# Shaping a minibinder against a PspA-associated domain

An arginine reaches out from a strand of our target, beside a loop rich in aspartates. That target is a PspA-associated domain-containing protein from Actinomycetota, possibly just one domain of it.

Target sequence: MIVRISGEGQWELPDDALPEFNELDRQIESAVRAQDATGLGLALRELDARVRRQGVAIDDDDLRDSDLIIPGPDSSLQDVATMLASDDRPDGLFPG

Starting binder, 82 residues: SYHFSPENFDKELTEVVKEVNEKFAEVKKEGKEEVKEKLRAEIKEIVREIQKLLKEVKDIKDVFKLAKFKKQLLKILKELDN

Co-folded model of the target and the binder:
Amino acid sequence: MIVRISGEGQWELPDDALPEFNELDRQIESAVRAQDATGLGLALRELDARVRRQGVAIDDDDLRDSDLIIPGPDSSLQDVATMLASDDRPDGLFPG
Amino acid sequence: SYHFSPENFDKELTEVVKEVNEKFAEVKKEGKEEVKEKLRAEIKEIVREIQKLLKEVKDIKDVFKLAKFKKQLLKILKELDN
């Protein structure tokens, strides 16, 4: 699975790594609902760190398409709310 | 030869993708392999510029628009390889 971090780049994750992100996805959704900018920022930084740690960075000359776009670590509450409300993400940031 | 900015990419990429689709339609009707290779190289150059923009833009709506343009171009590139 190829994941793009908005404003940064692409990482390839094994498909069996996706369930590990469910707790972060819940934290991000909860922070947005509570308008908790601090909690959102912490969860987004942890999400970014996990993708970079568990994923393999895709070179800029690799033209493959992304399967998923996630918010960057400095995304605002409004940006993340827009992503979560989008038709592209009806069930949160990660499939499953 | 392609350069797009965060402020004007939508209009320019819309026109560029339209031109690529027109060239693809001509090549699909028995274009020479030499012409197909030139079109492949042009598409790859455009996609590389889109990838540079994807690292620069911060507005999530612009990110989704750029990703959509990339997807359209990669679909044409895949069809040229068949």

The structures and outcomes here are model predictions, untested by experiment.

At the start, the binder's second helix lay against the target's Arg4, Asp60 and Leu63, while its third reached the target's Ile69, Thr82 and Met83. A script chose the mutations, always applying them to the best design so far.

## Arg48→Lys, Lys58→Gln and Phe64→Asp

We began with Arg48, which grazed target Leu63, Lys58, which grazed target Asp79, and Phe64, which rested on target Ile69 and Met83. With all three mutated, the predicted association was strongly disfavored. No reliable complex emerged. Putting a charge against that greasy patch was the likeliest culprit, though it was not tested alone.

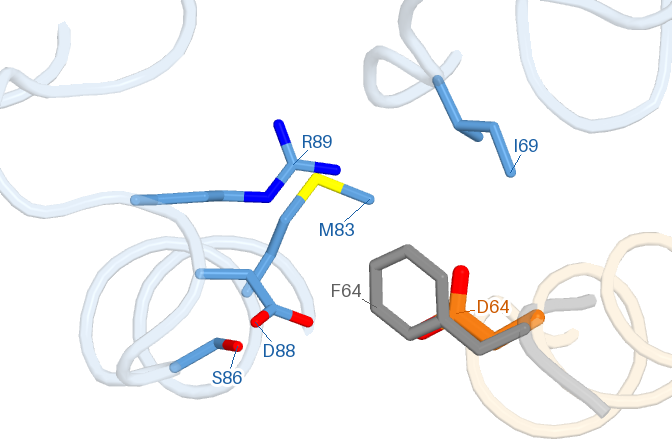
Phe64→Asp near target Ile69 and Met83, with the old side chain gray, the new one orange and target residues blue. Each close-up shows one of several predicted models, with close polar atoms joined by dashes; the text goes by what most predictions agree on, which may be fewer bonds.

## Leu54→Tyr and Lys70→Leu

Leu54 leaned on target Arg4, and Lys70, despite sitting near that same positive charge, hydrogen-bonded to the backbone of target Arg64. These mutations produced a large loss in predicted binding. The model could not place the binder with confidence. Leucine cannot make lysine's side-chain hydrogen bond, and tyrosine may have been too bulky.

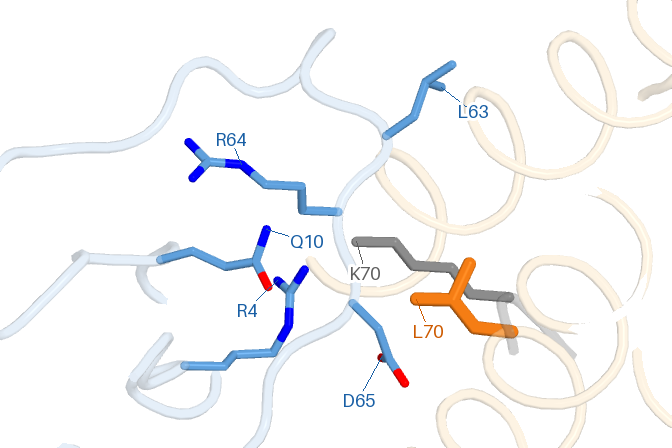
Lys70→Leu near target Arg4, Gln10 and Arg64.

## Lys44→Val, Arg48→Ile and Lys61→Val

Lys44 lay against target Leu63, Arg48 brushed it, and Lys61 brushed target Thr82. This variant probably bound worse, according to the model. The new side chains kept the same contacts, which left the loss unexplained.

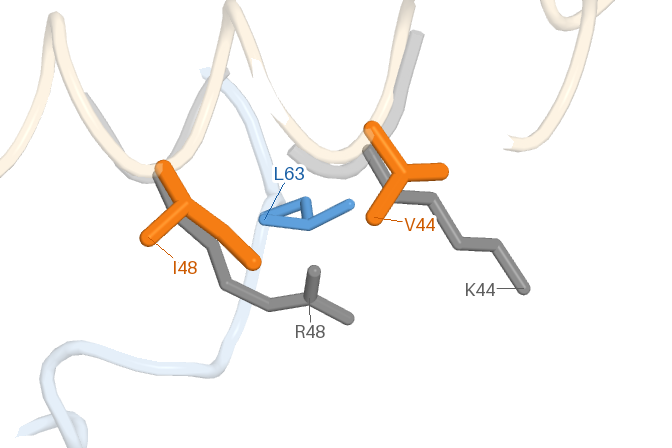
Lys44→Val and Arg48→Ile beside target Leu63.

## Val47→Phe, Lys55→Tyr and Lys61→Ser

Val47 sat against target Leu63, Lys55 formed a salt bridge with target Asp60, and Lys61 skimmed target Thr82. Against the best design so far, this trio likely lost heavily on predicted binding. Its placement was uncertain, but crowding at Leu63 and removal of the salt bridge were both plausible causes.

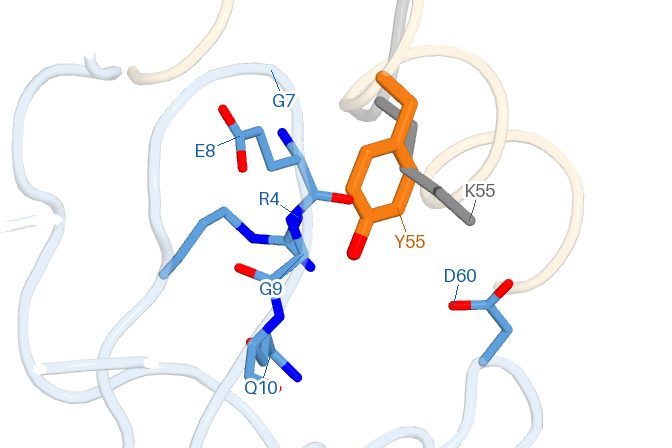
Lys55→Tyr, overlaid on the earlier pose, near target Glu8, Gly9 and Asp60.

## Ile60→Pro

Next came a single mutation at Ile60, which touched Thr82 and Met83 on a target helix. It was likely an improvement in computed binding, and we carried it forward. Proline kept both contacts and added target Asp79. Its ring is well tolerated at the beginning of a helix, so it may have steadied the binder's third helix while fitting snugly against the target.

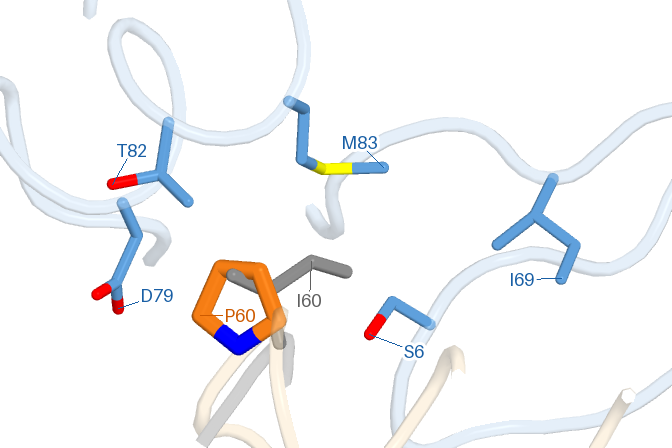
Ile60→Pro against target Asp79, Thr82 and Met83.

## Val47→Ile, Lys58→His and Val63→Tyr

Val47 met target Leu63, Lys58 lightly touched target Ser6 and Asp79, and Val63 met target Ile69. The mutations sharply weakened predicted binding. No dependable arrangement was found; perhaps the spaces holding the valines had little room to spare.

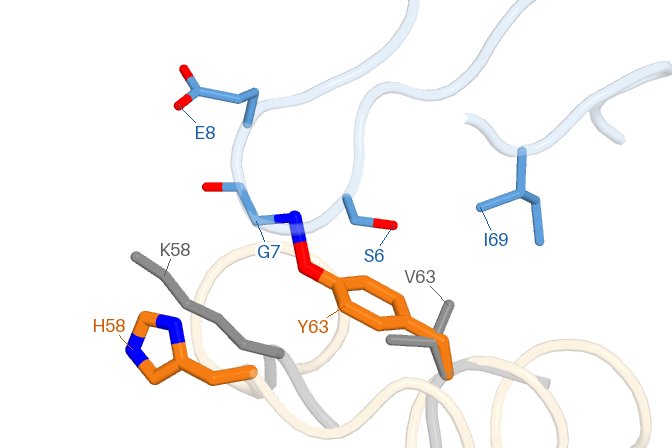
Val63→Tyr and Lys58→His near target Ser6, Gly7, Glu8 and Ile69.

## Lys44→Arg, Leu54→Tyr and Lys70→Ala

Lys44 contacted target Leu63. Leu54 lay on target Arg4 and shared a backbone hydrogen bond with target Gly7, while Lys70 bonded to the target's Arg64 backbone. For this variant, the modelled association was heavily disfavored.

Arg44 and Tyr54 still reached Leu63 and Arg4, but the Gly7 bond vanished and Ala70 held nothing steadily. Binder Gln51 traded target Asp60 and Leu63 for Arg4, and binder Lys71 lost a salt bridge to target Asp65. The grip on the acidic loop seemed to have loosened.

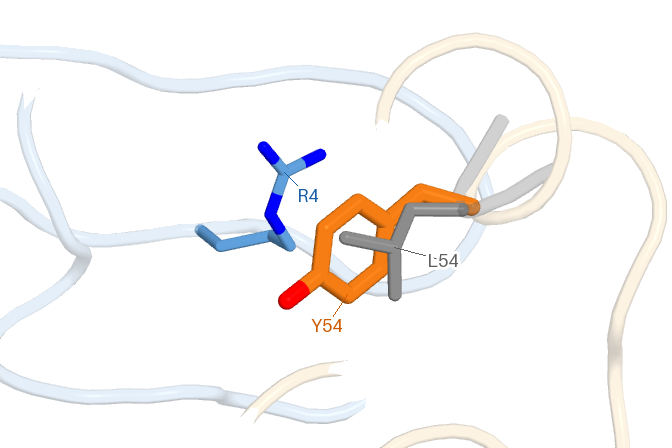
Leu54→Tyr beside target Arg4.

## Lys61→Ser and Leu74→His

Lys61 just reached target Thr82, and Leu74 rested against target Asp65. Together the mutations produced a steep drop in computed binding. Ser61 had no lasting contact, while His74 touched target Arg64 as well as Asp65. A polar ring may have suited that spot poorly, but the contacts offered no clear explanation.

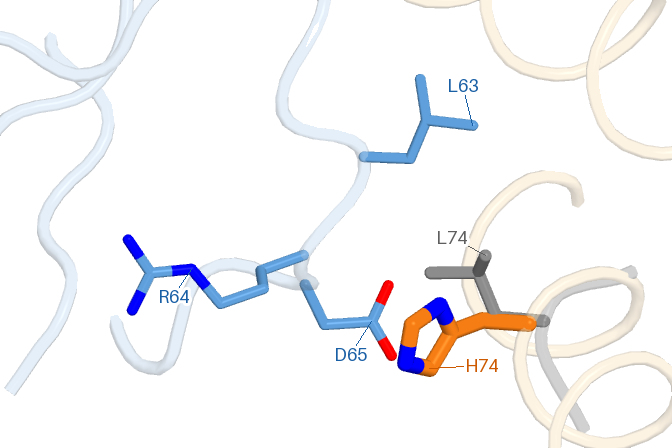
Leu74→His near target Leu63, Arg64 and Asp65.

## Arg48→Gly and Val63→Leu

Arg48 skimmed target Leu63, and Val63 nestled against target Ile69. This variant was predicted to bind far worse. The model settled on no trustworthy complex. Glycine in mid-helix could have destabilized the binder, and leucine, like tyrosine before it, may have overfilled position 63.

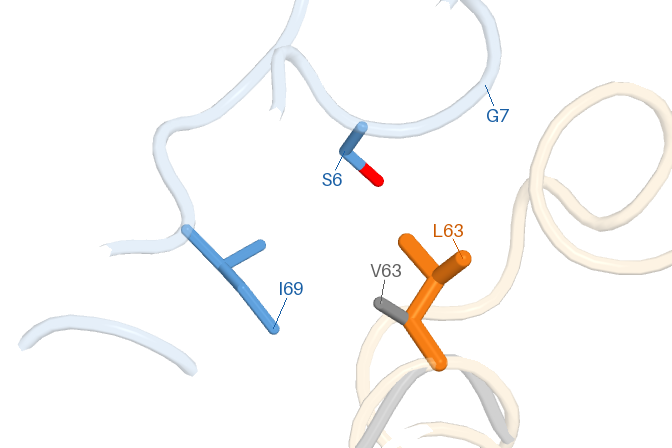
Val63→Leu, overlaid on the earlier pose, near target Ser6, Gly7 and Ile69.

## Gln51→Asn and Lys52→Arg

Gln51 touched target Leu63 and hydrogen-bonded to the target's Asp60 backbone; Lys52 had no regular partner. The pair likely won on predicted binding and joined the best design so far.

Asn51 bonded to target Arg4 and the backbones of Asp60 and Asp62, whereas Arg52 only grazed Asp60. Binder Arg48 gained a salt bridge with target Asp61, and binder Lys55 reached target Gly9, although binder Phe64 left target Ile69. The shorter amide plausibly drew the acidic loop closer, but neither mutation was tried alone.

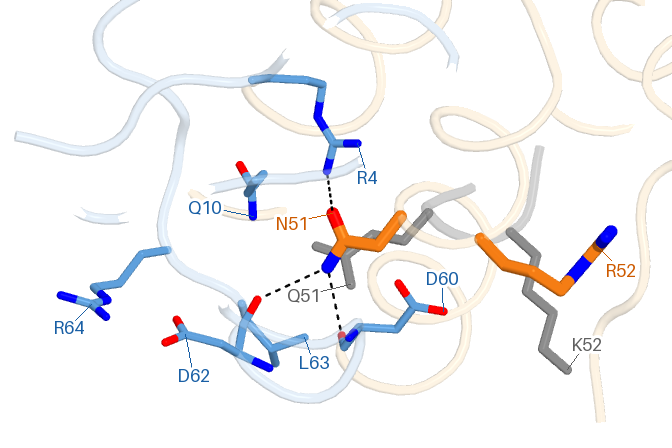
Gln51→Asn and Lys52→Arg near target Arg4, Asp60 and Asp62.

## Lys36→Arg, Leu54→Gly and Leu66→Ala

Of these three, only Leu54 steadily touched the target, at Arg4 and the Gly7 backbone. The set was likely an improvement in modelled binding, so we kept it.

Gly54 retained the Gly7 bond and now bonded to Arg4 through its own backbone. Binder Asn51 gained a hydrogen bond to target Gln10, and binder Phe64 returned to target Ile69. Removing a side chain may have let the chains approach more closely, though Arg36 and Ala66, still out of contact, could have helped indirectly.

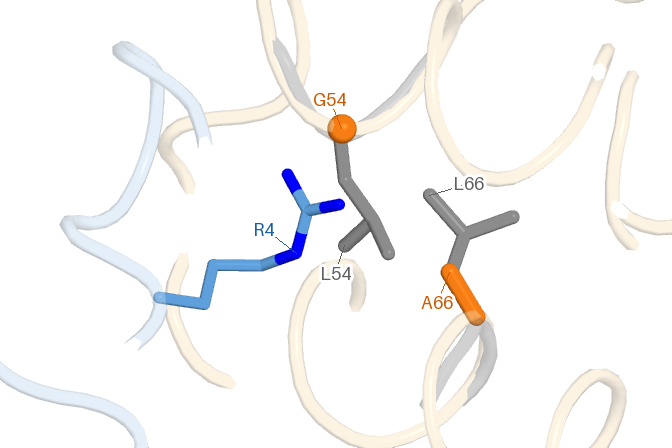
Leu54→Gly and Leu66→Ala, with target Arg4.

## Lys44→Arg, Arg48→Phe and Asn51→Ser

Lys44 lay on target Leu63, Arg48 paired with target Asp61, and Asn51 linked target Arg4 and Gln10 to the acidic loop. The mutations greatly weakened computed binding. No convincing complex remained, presumably because phenylalanine cannot form the salt bridge and serine cannot span that network.

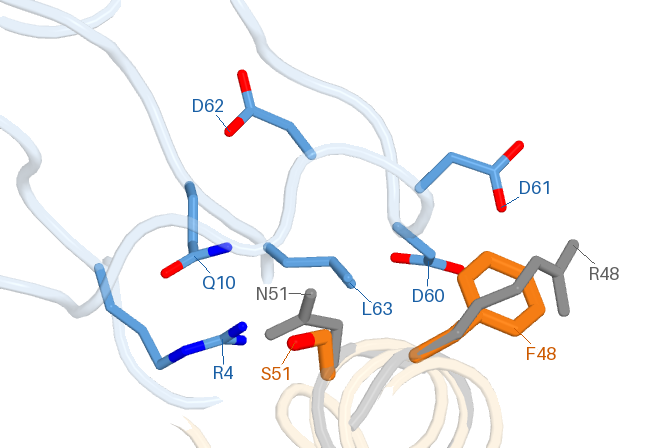
Asn51→Ser and Arg48→Phe, overlaid on the earlier pose, near target Arg4, Asp60 and Asp61.

## Gly54→Asp and Leu74→Met

Gly54 made backbone hydrogen bonds to target Arg4 and Gly7, and Leu74 touched target Asp65. With both replaced, the predicted association was strongly disfavored.

Asp54 formed a salt bridge with Arg4, and Met74 added target Leu63. Yet position 54 lost its backbone bonds, binder Asn51 lost target Gln10, and binder Lys71 lost Asp65. The new charge pair apparently could not make up for that disruption.

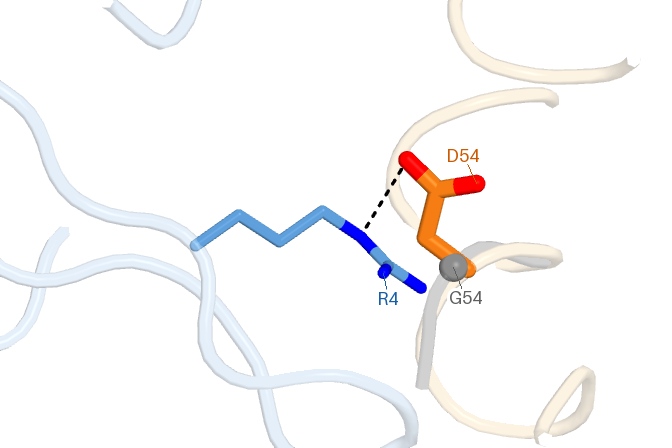
Gly54→Asp beside target Arg4.

## Lys55→Gln and Glu56→Ser

Lys55 stretched across target Glu8 and Gly9 and paired with target Asp60; Glu56 brushed target Gly7. These mutations produced a loss in modelled binding. Ser56 still brushed Gly7, but Gln55 left Gly9 and offered Asp60 only a hydrogen bond, while binder Asn51 lost target Gln10. This acidic spot probably preferred a positive charge.

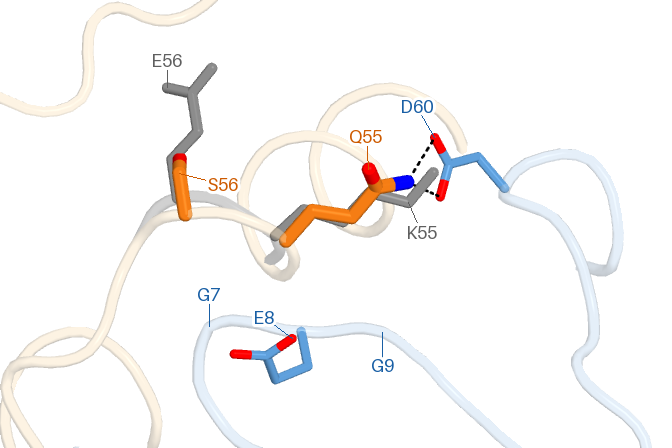
Lys55→Gln and Glu56→Ser near target Gly7, Glu8, Gly9 and Asp60.

## Lys44→Trp and Phe64→Asp

Lys44 touched target Leu63, and Phe64 covered target Ile69, Met83 and Ser86. This variant probably bound far worse, by the model's estimate. As before with aspartate at 64, the binder could not be reliably placed. That suggested a need for a hydrophobic side chain, though the bulky tryptophan may have shared the blame.

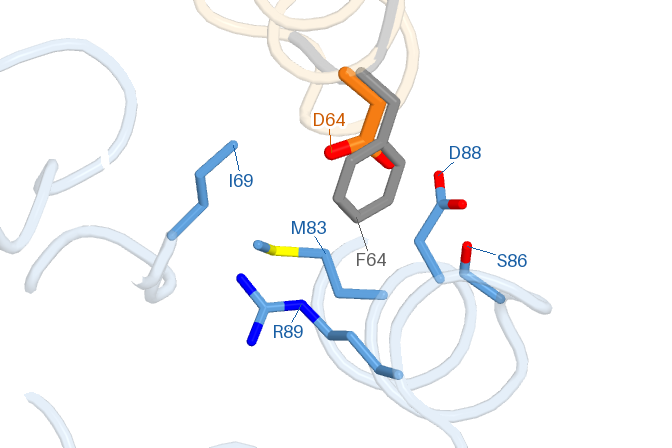
Phe64→Asp, overlaid on the earlier pose, near target Ile69, Met83 and Ser86.

## Lys70→Val

Lys70, still close to target Arg4, hydrogen-bonded to target Gln10 and the Arg64 backbone. Against the best design so far, valine likely lost by a wide margin on predicted binding.

Val70 merely grazed target Asp65, and binder Gly54 lost its bond to Arg4. Because this mutation stood alone, we could infer that lysine's reach and hydrogen bonds outweighed any repulsion from the arginine.

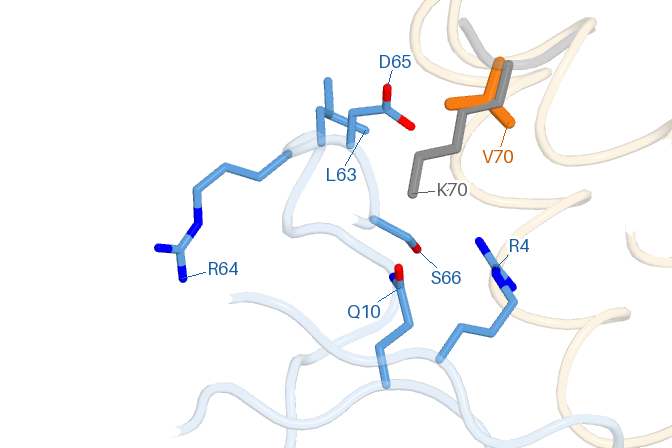
Lys70→Val near target Arg4, Gln10, Arg64 and Asp65.

## Gly54→Thr

Here Gly54, with its backbone bonds to target Arg4 and Gly7, was mutated alone. Threonine was likely a setback for computed binding. It touched and hydrogen-bonded to Arg4, but binder residues 54, 57 and 58 all lost Gly7, and binder Asn51 lost target Gln10. Even a modest side chain seemed to disturb the close backbone fit.

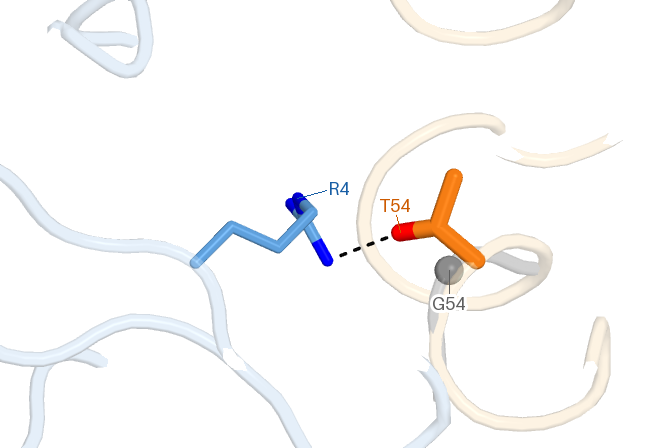
Gly54→Thr beside target Arg4.

## Lys44→Met, Asn51→Asp and Lys70→Tyr

Lys44 met target Leu63, while Asn51 and Lys70 each bonded to target Gln10 and the backbone of the acidic loop. The mutations severely weakened predicted binding. The resulting placement was unreliable. Aspartate lacks asparagine's hydrogen-bond donor and would face other negative charges, and tyrosine probably could not stand in for lysine's amine.

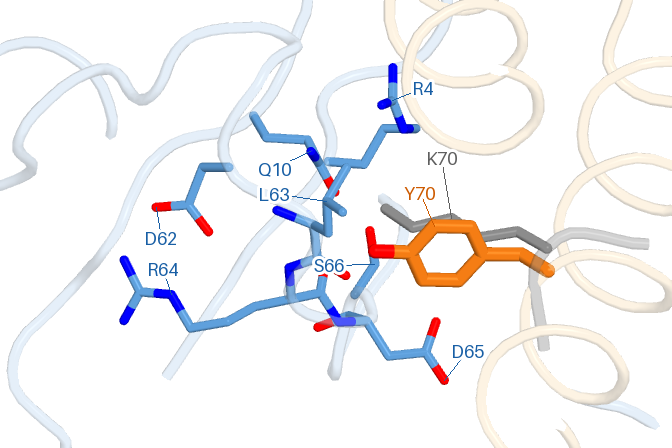
Lys70→Tyr, overlaid on the earlier pose, near target Arg4, Gln10 and Arg64.

## Phe64→Leu and Lys70→Glu

Phe64 covered target Ile69, Met83 and Ser86, and Lys70 bonded to target Gln10 and Arg64 from beside Arg4. For this variant, the computed association was heavily disfavored.

Leu64 only skimmed target Ser86 and Arg89, and binder Val63 left target Ile69. Glu70 formed a salt bridge with Arg4, but lost lysine's hydrogen bonds and approached the negative target Asp65. Either the emptied hydrophobic patch or the reversed charge could have been responsible.

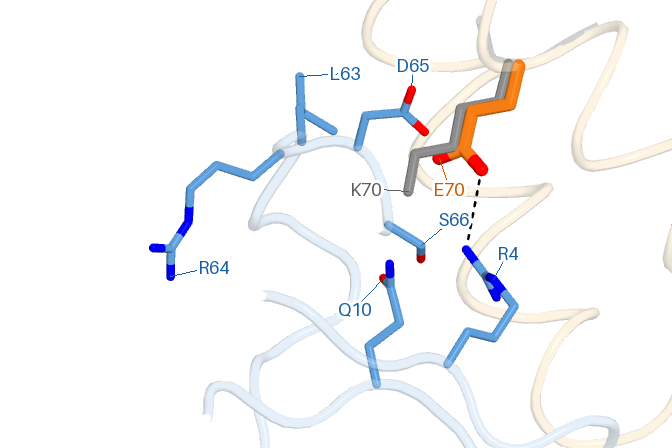
Lys70→Glu near target Arg4, Gln10, Arg64 and Asp65.

## What this target wants from a binder

The best design overall carried Lys36→Arg, Gln51→Asn, Lys52→Arg, Leu54→Gly, Ile60→Pro and Leu66→Ala. It was predicted to bind far better than the starting design, with a confidently modelled interface.

Final binder: SYHFSPENFDKELTEVVKEVNEKFAEVKKEGKEEVREKLRAEIKEIVREINRLGKEVKDPKDVFKAAKFKKQLLKILKELDN

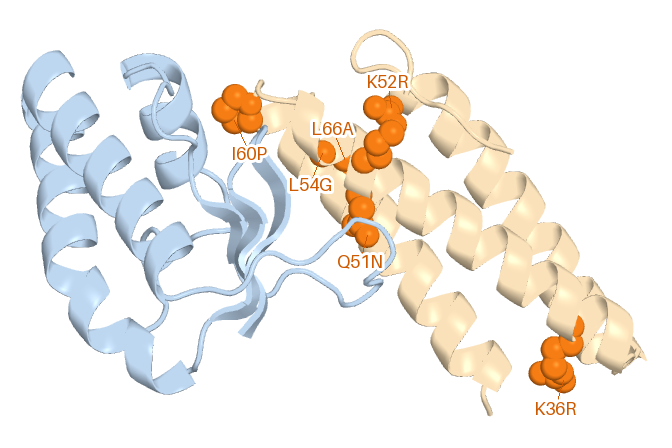
The whole final complex, with the target pale blue, the binder pale orange and side chains that differ from the start as orange spheres.

The predictions favored a polar network around the target's Arg4, Gln10 and acidic loop. Binder Asn51 and Lys70 supplied hydrogen bonds, while Arg48, Lys55 and Lys71 paired with target Asp61, Asp60 and Asp65. At binder position 54, glycine was favored, apparently leaving the backbone free to meet target Arg4 and Gly7.

They also favored closely fitted nonpolar contacts: binder Pro60 on the target helix, compact Val63 and aromatic Phe64 at target Ile69, and Val47 with the stem of Lys44 on target Leu63. Binder Leu74 lay against target Asp65.

The predictions argued against replacing Lys70 or putting a side chain back at 54, each tested alone. From combined mutations, they argued more tentatively against enlarging the valines, giving up Phe64 or neutralizing the charges facing the acidic loop. And both variants that placed an acid against target Arg4 gained a salt bridge but were predicted to bind far worse.